# Mutating a minibinder against a scallop C-type lectin domain

The target was C-type lectin domain family 17, member A-like, from Pecten maximus.

Target sequence: MTADEGLVFCDSINATLVRIDNTQENTFLASEMTKKDIQYIWLAANDRAVEGEWVWGPGDEVLNGLWQSGEPNDDYGEDCGVLKRTRQEWNDLNCLDQRPYAVCEARF

Starting binder sequence: QKELEATVEEKGGIITIRIFEGKKLKMKIRLRKVYPNAKIPEVIPPGKGKVIIMFPFDEDEEDELEVIEVIVVQ

The predicted pose of the binder on its target:
Amino acid sequence: MTADEGLVFCDSINATLVRIDNTQENTFLASEMTKKDIQYIWLAANDRAVEGEWVWGPGDEVLNGLWQSGEPNDDYGEDCGVLKRTRQEWNDLNCLDQRPYAVCEARF
Amino acid sequence: QKELEATVEEKGGIITIRIFEGKKLKMKIRLRKVYPNAKIPEVIPPGKGKVIIMFPFDEDEEDELEVIEVIVVQ
């Protein structure tokens, strides 16, 4: 599903796309992706408001992510963050890419 | 930090997710399976202050779930 489709779905259950707060969570999510044969999941990370400024959305909390080497590369139109199963690293993808899965997070 | 717990139940094609803080219900989510073979979401063990819900969406619509109720307890 696209990043916006994932965001709308998570919002429908009063949640957001997943944020990764630390390396332990990153490893845990990648392990679950391997068990389910999932290649990419959408993260709440994006630079849609200001190109090159990555934040956790919804909102504007600035982040310093666990990016794959050379990422984010600021390729035109790649404004949405994903966790890759391979090497458990983050990448930026076009927000209209349909390959990633949605993972939701509820905070309390 | 308070620890969150979650339960997931399925009965009659309705999936009920409940999220607790201690004994206090914080959120209830009810989902209807659009198709009888839809997989149940995994609710990943609560971290402090959050719960991660991993939906089993694949490229076909057999895993489609319809949101029928969301209750948030303030």

All structures and binding changes described here were computed, and none was checked by measurement.

## 1. K26R/G49K/L65P

Relative to the starting binder, the first reference, K26R/G49K/L65P was predicted to impair binding severely. Binder K26 had packed against target F108, while loop residue G49 had formed a backbone hydrogen bond with it. Proline at position 65 may have disrupted strand 6, but the mutant could not be placed reliably on the target, leaving the cause uncertain.

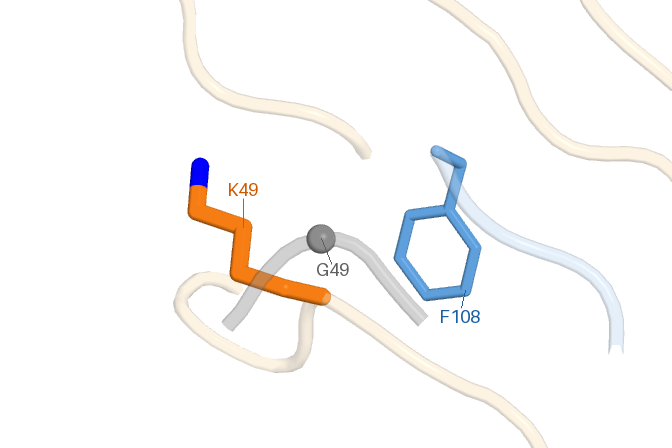
G49K beside target F108, with the old side chain gray, the new one orange and target residues blue. In every panel, a dashed line is a polar contact in that particular model; the description keeps to bonds found in a majority of the models.

## 2. L4F/F55L/F57K

A large loss of affinity was expected for L4F/F55L/F57K. In the reference, L4 rested on target F108, F55 on target F9, I13 and C104, and F57 on target M1 and F9. Removing both aromatic loop residues plausibly weakened this hydrophobic patch, although no dependable model of the complex emerged.

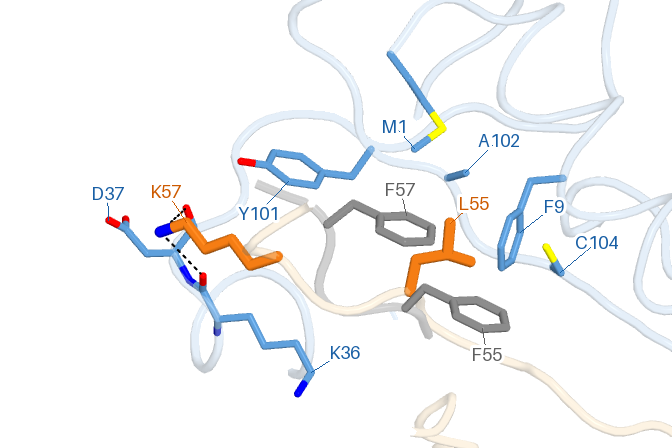
F55L/F57K with target residues including M1, F9 and C104.

## 3. L4D/P45G

L4D/P45G was predicted to be harmful. Aspartate in strand 1 lost leucine's contact with target F108, and binder M27 lost that contact too, suggesting that a charge suited this nonpolar cluster poorly. G45 only grazed target F28.

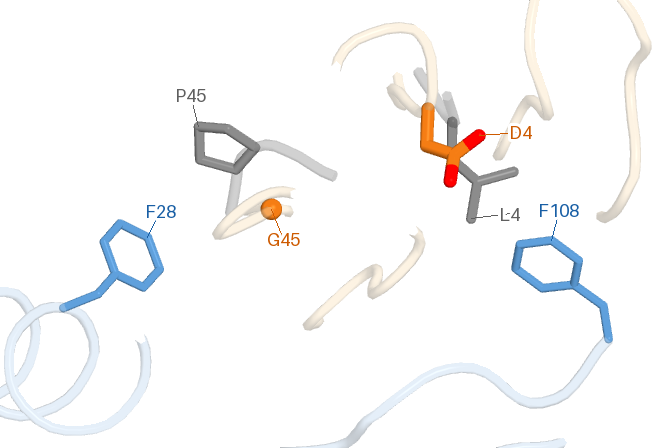
L4D/P45G with target F28 and F108.

## 4. M27Q/F55Y/E59V

The mutant M27Q/F55Y/E59V was expected to reduce affinity. In strand 3, Q27 exchanged methionine's packing on target N14, A106 and F108 for a hydrogen bond to the N14 backbone. Y55 kept target F9 but lost I13 and C104. The binder shifted, and new contacts, including V59 on target F9, apparently did not compensate.

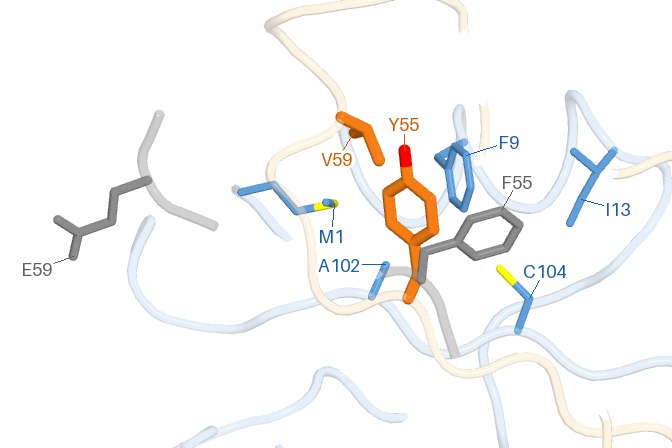
F55Y/E59V with target residues including F9, I13 and C104.

## 5. E21R/I44L/P46L

E21R/I44L/P46L was predicted to improve binding and became the reference. Two positions without stable target contacts acquired them: R21 hydrogen-bonded to the backbone of target F108, and L46 packed against target E25 and F28. L44 retained isoleucine's contacts with target F28 and E32.

The strand 4 leucines thus offered nonpolar surface to a target helix. Because the binder also shifted, the gain could not be assigned to one mutation.

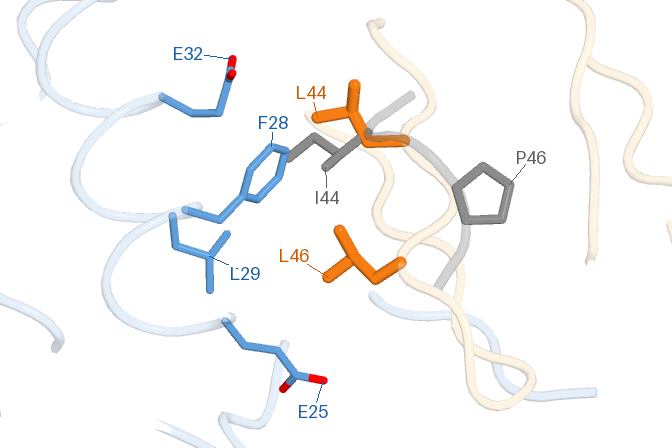
I44L/P46L with target E25, F28, L29 and E32.

## 6. L4V/D63P

The prediction for L4V/D63P was impaired binding. The shorter V4 no longer reached target F108. In a loop, P63 removed aspartate's potential repulsion with target E5 but also its packing on target M1, and binder E64 lost contacts with target M1 and A102. These losses probably outweighed any electrostatic relief.

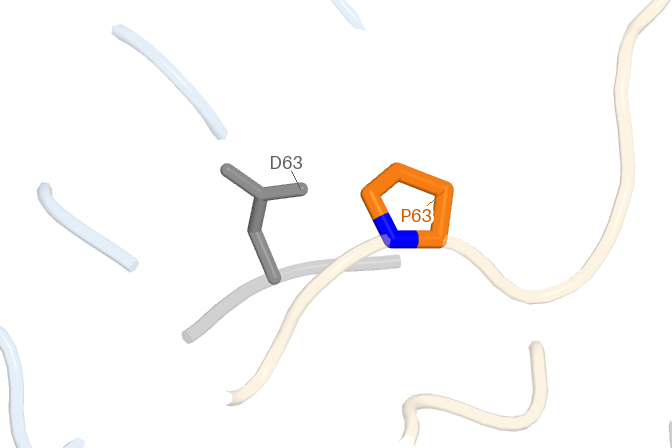
D63P, with the old binder overlaid on the new pose and no target residue near enough to draw.

## 7. E42Y/F55Y/E62I

E42Y/F55Y/E62I was expected to lower affinity. Y42 packed against target K36 but gave up glutamate's salt bridge to it. As in mutant 4, Y55 lost target C104, perhaps because its hydroxyl fitted that nonpolar site poorly. I62 gained packing on target M1 and E5, apparently too little to make up the difference.

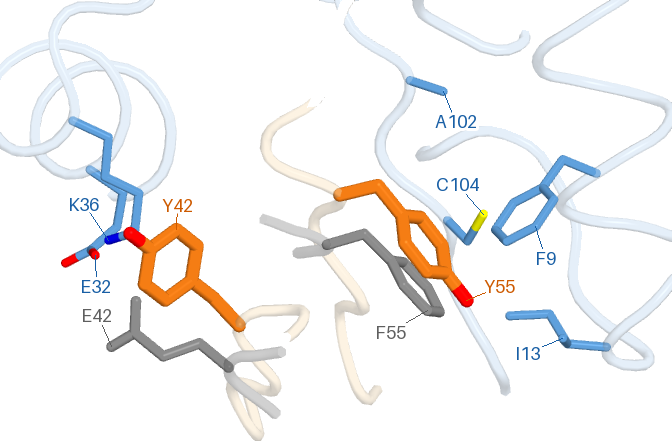
F55Y/E42Y with target residues including F9, I13, K36 and C104.

## 8. I52V/M54I

I52V/M54I was predicted to be helpful and was carried forward. In strand 5, V52 kept target V18 but lost E105, while I54 preserved methionine's packing on target E32, K36 and V103. Neighbouring binder F55 gained a backbone hydrogen bond with target A102. Isoleucine favors extended backbones more than methionine does, so I54 may have helped the two chains pair, although neither mutation was tested alone.

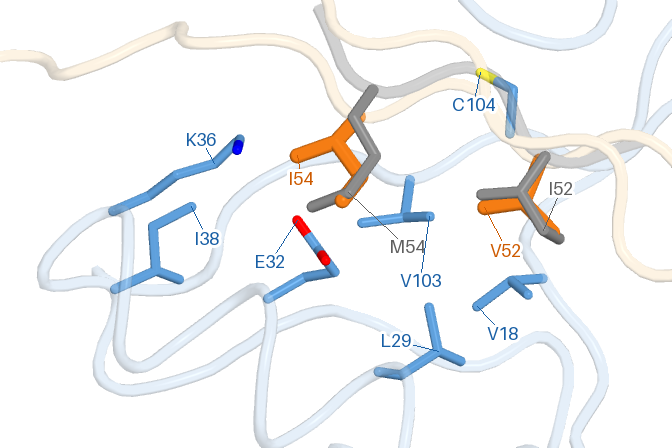
M54I/I52V with target residues including V18, E32, K36 and V103.

## 9. I19Y/L44Q/K50I

I19Y/K50I combined with L44Q was expected to reduce affinity sharply. Strand 5 residue K50 had formed salt bridges with target D21, E25 and E105 and a hydrogen bond to the target R19 backbone. Isoleucine could make none of these and merely packed on target E105 and R107. Y19 also lost target F108, and polar Q44 lost target F28, so three parts of the interface were probably weakened together.

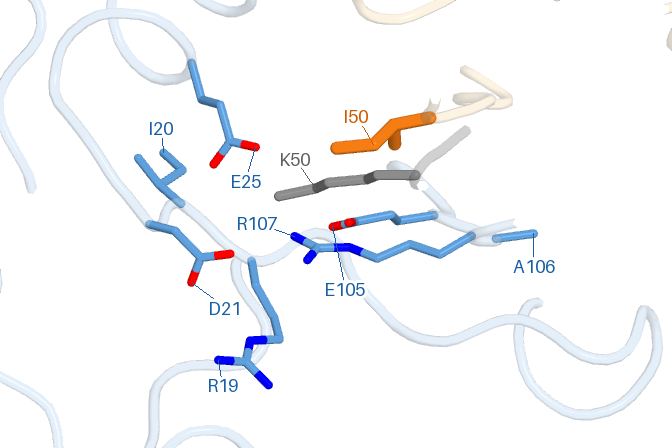
K50I with target residues including R19, D21, E25 and E105.

## 10. R21E/V52I

Restoring two starting residues with R21E/V52I was predicted to be harmful. E21 lost arginine's hydrogen bond to the target F108 backbone, and I52 packed on target V103 instead of V18. Either change could have been responsible.

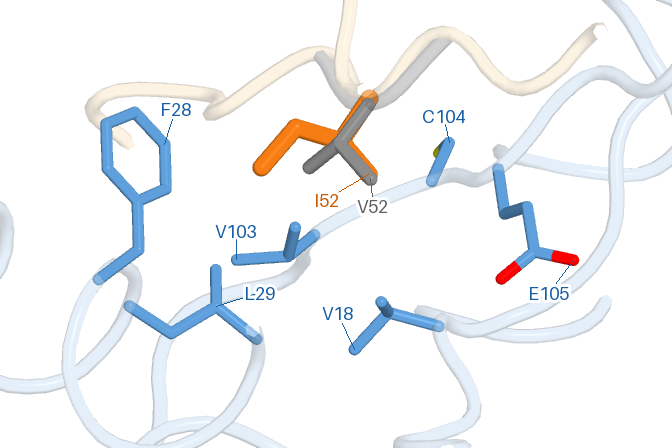
V52I with target residues including V18 and V103.

## 11. I53P/D58L/E59S

Weaker binding was predicted for I53P/D58L/E59S. Proline has no amide hydrogen, and P53 lost the backbone hydrogen bond to target C104. The bond between binder F55 and target A102 also disappeared. Disrupted strand pairing was the likeliest explanation, since loop residues L58 and S59 both packed on target Y101.

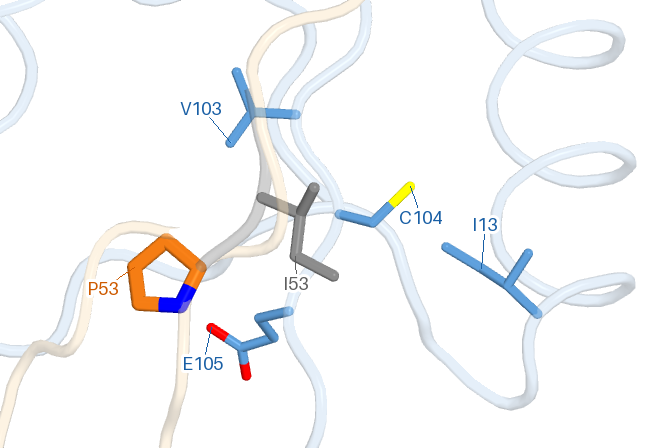
I53P with target I13, V103, C104 and E105.

## 12. E42T/G49D/P56E

E42T/G49D/P56E was expected to enhance affinity and became the new reference. T42 replaced the salt bridge to target K36 with a hydrogen bond and removed a negative charge near target E32. Loop residue E56 added packing on target K36, while D49 kept the backbone bond to target F108.

Engaging the lysine without repelling the nearby glutamate may have helped. Binder R21 lost its hydrogen bond, which suggested that this bond was dispensable.

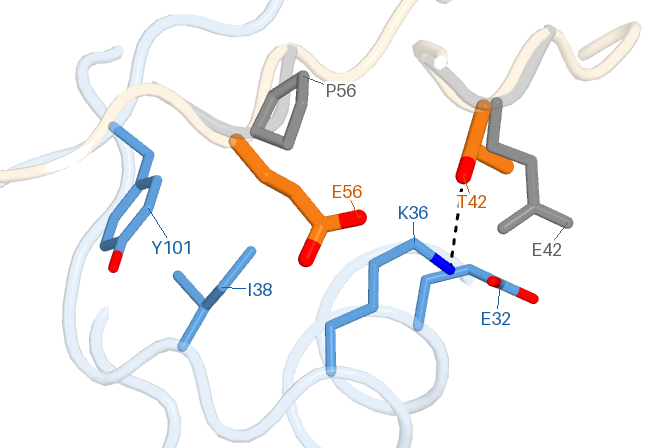
E42T/P56E with target E32, K36, I38 and Y101.

## 13. R21T/K26E/L31I

R21T/K26E/L31I was predicted to impair binding. The contacts did not clearly explain this: T21 grazed target F108 as arginine had, E26 still packed on it, and I31 lost only a marginal contact with target I13.

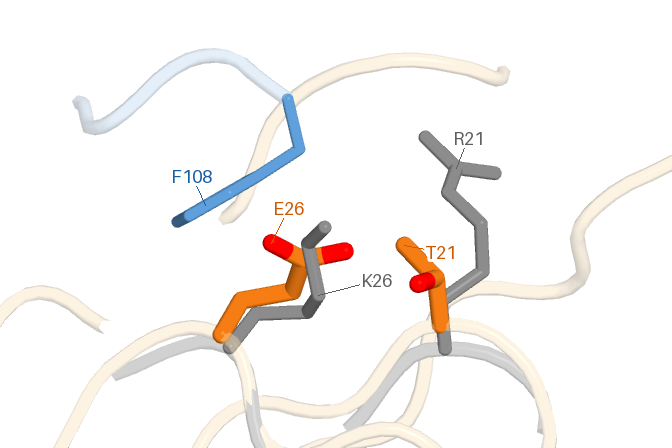
K26E/R21T beside target F108.

## 14. K50I/D60K/V70P

Affinity was expected to fall with K50I/D60K/V70P. I50 again forfeited lysine's salt bridges and hydrogen bond in the target's acidic patch. In strand 6, P70 lost valine's packing on target I13, and K60 found no stable partner. The result supported a role for K50 without isolating it.

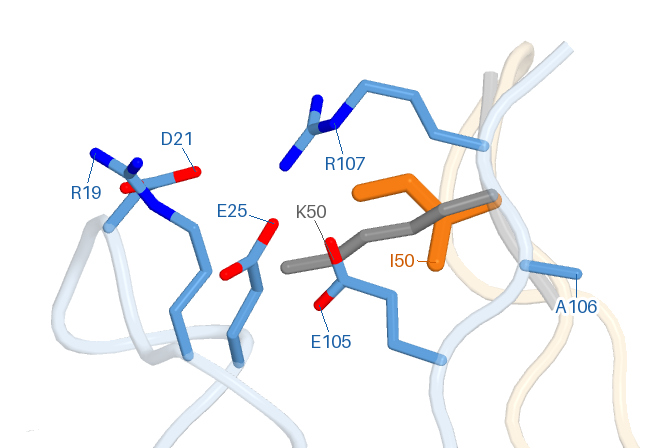
K50I with target residues including D21, E25, E105 and R107.

## 15. K26I/I29R/K50H

K26I/I29R/K50H was predicted to be very harmful. No reliable bound arrangement was obtained, so only the old contacts offered clues. Histidine, shorter and usually neutral, was unlikely to reproduce the salt bridges of K50. Arginine introduced a charge where I29 had packed against target I13.

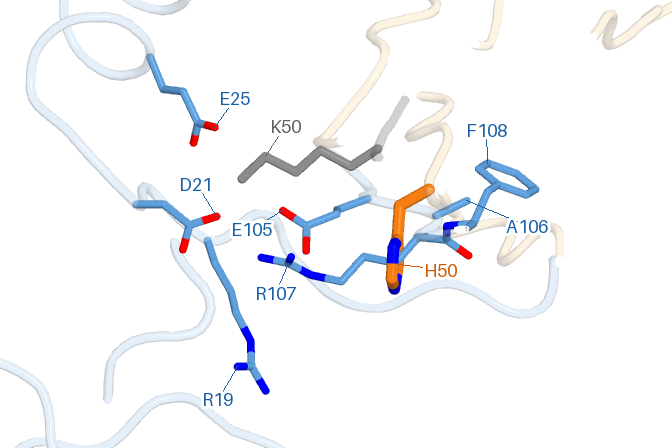
K50H overlaid on the earlier design's pose, with target residues including D21, E25 and E105.

## 16. K2L/D49G/V52L

K2L/D49G/V52L was predicted to be harmless but no better, and the reference was retained. L2 made no stable target contact, and G49 kept the backbone bond to target F108. L52 packed more fully against target V18, L29, V103 and E105, but binder I54 lost target E32 and K36, so the changes may have cancelled.

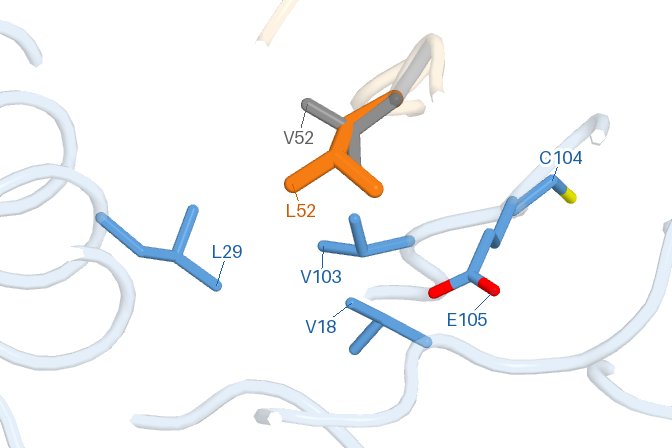
V52L with target V18, L29, V103, C104 and E105.

## The final design and what the target favors

The best design was mutant 12, which accumulated E21R/I44L/P46L, I52V/M54I and E42T/G49D/P56E. It was predicted to bind far better than the starting binder, with a confidently modelled interface.

Final binder sequence: QKELEATVEEKGGIITIRIFRGKKLKMKIRLRKVYPNAKIPTVLPLGKDKVVIIFEFDEDEEDELEVIEVIVVQ

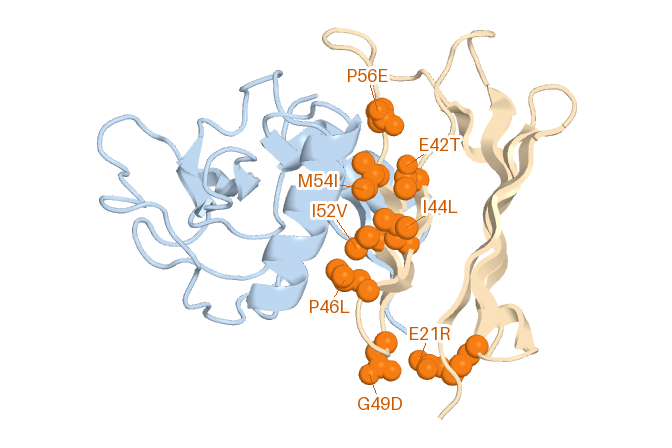
The final complex, with the target pale blue, the binder pale orange and side chains that differ from the start as orange spheres.

The predictions favored an extended binder segment in which residues 49, 51, 53 and 55 made backbone hydrogen bonds with target F108, A106, C104 and A102. Along it, they favored lysine at 50 for target D21, E25 and E105, aliphatic residues at 52 and 54, and phenylalanine at 55 for target F9, I13 and C104.

On either side, the favored designs kept nonpolar packing: binder L4, I19 and M27 around target F108, L44 and L46 on target F28, I29 and V70 on target I13, and F57 on target M1 and F9. Near target K36, they carried a small hydrogen-bonding threonine at 42 and glutamate at 56.

Because mutations were always combined, each preference remained an inference. The predictions argued against replacing binder K50 or F55, putting proline into the binder's strands, and placing charged or polar side chains at its hydrophobic contacts.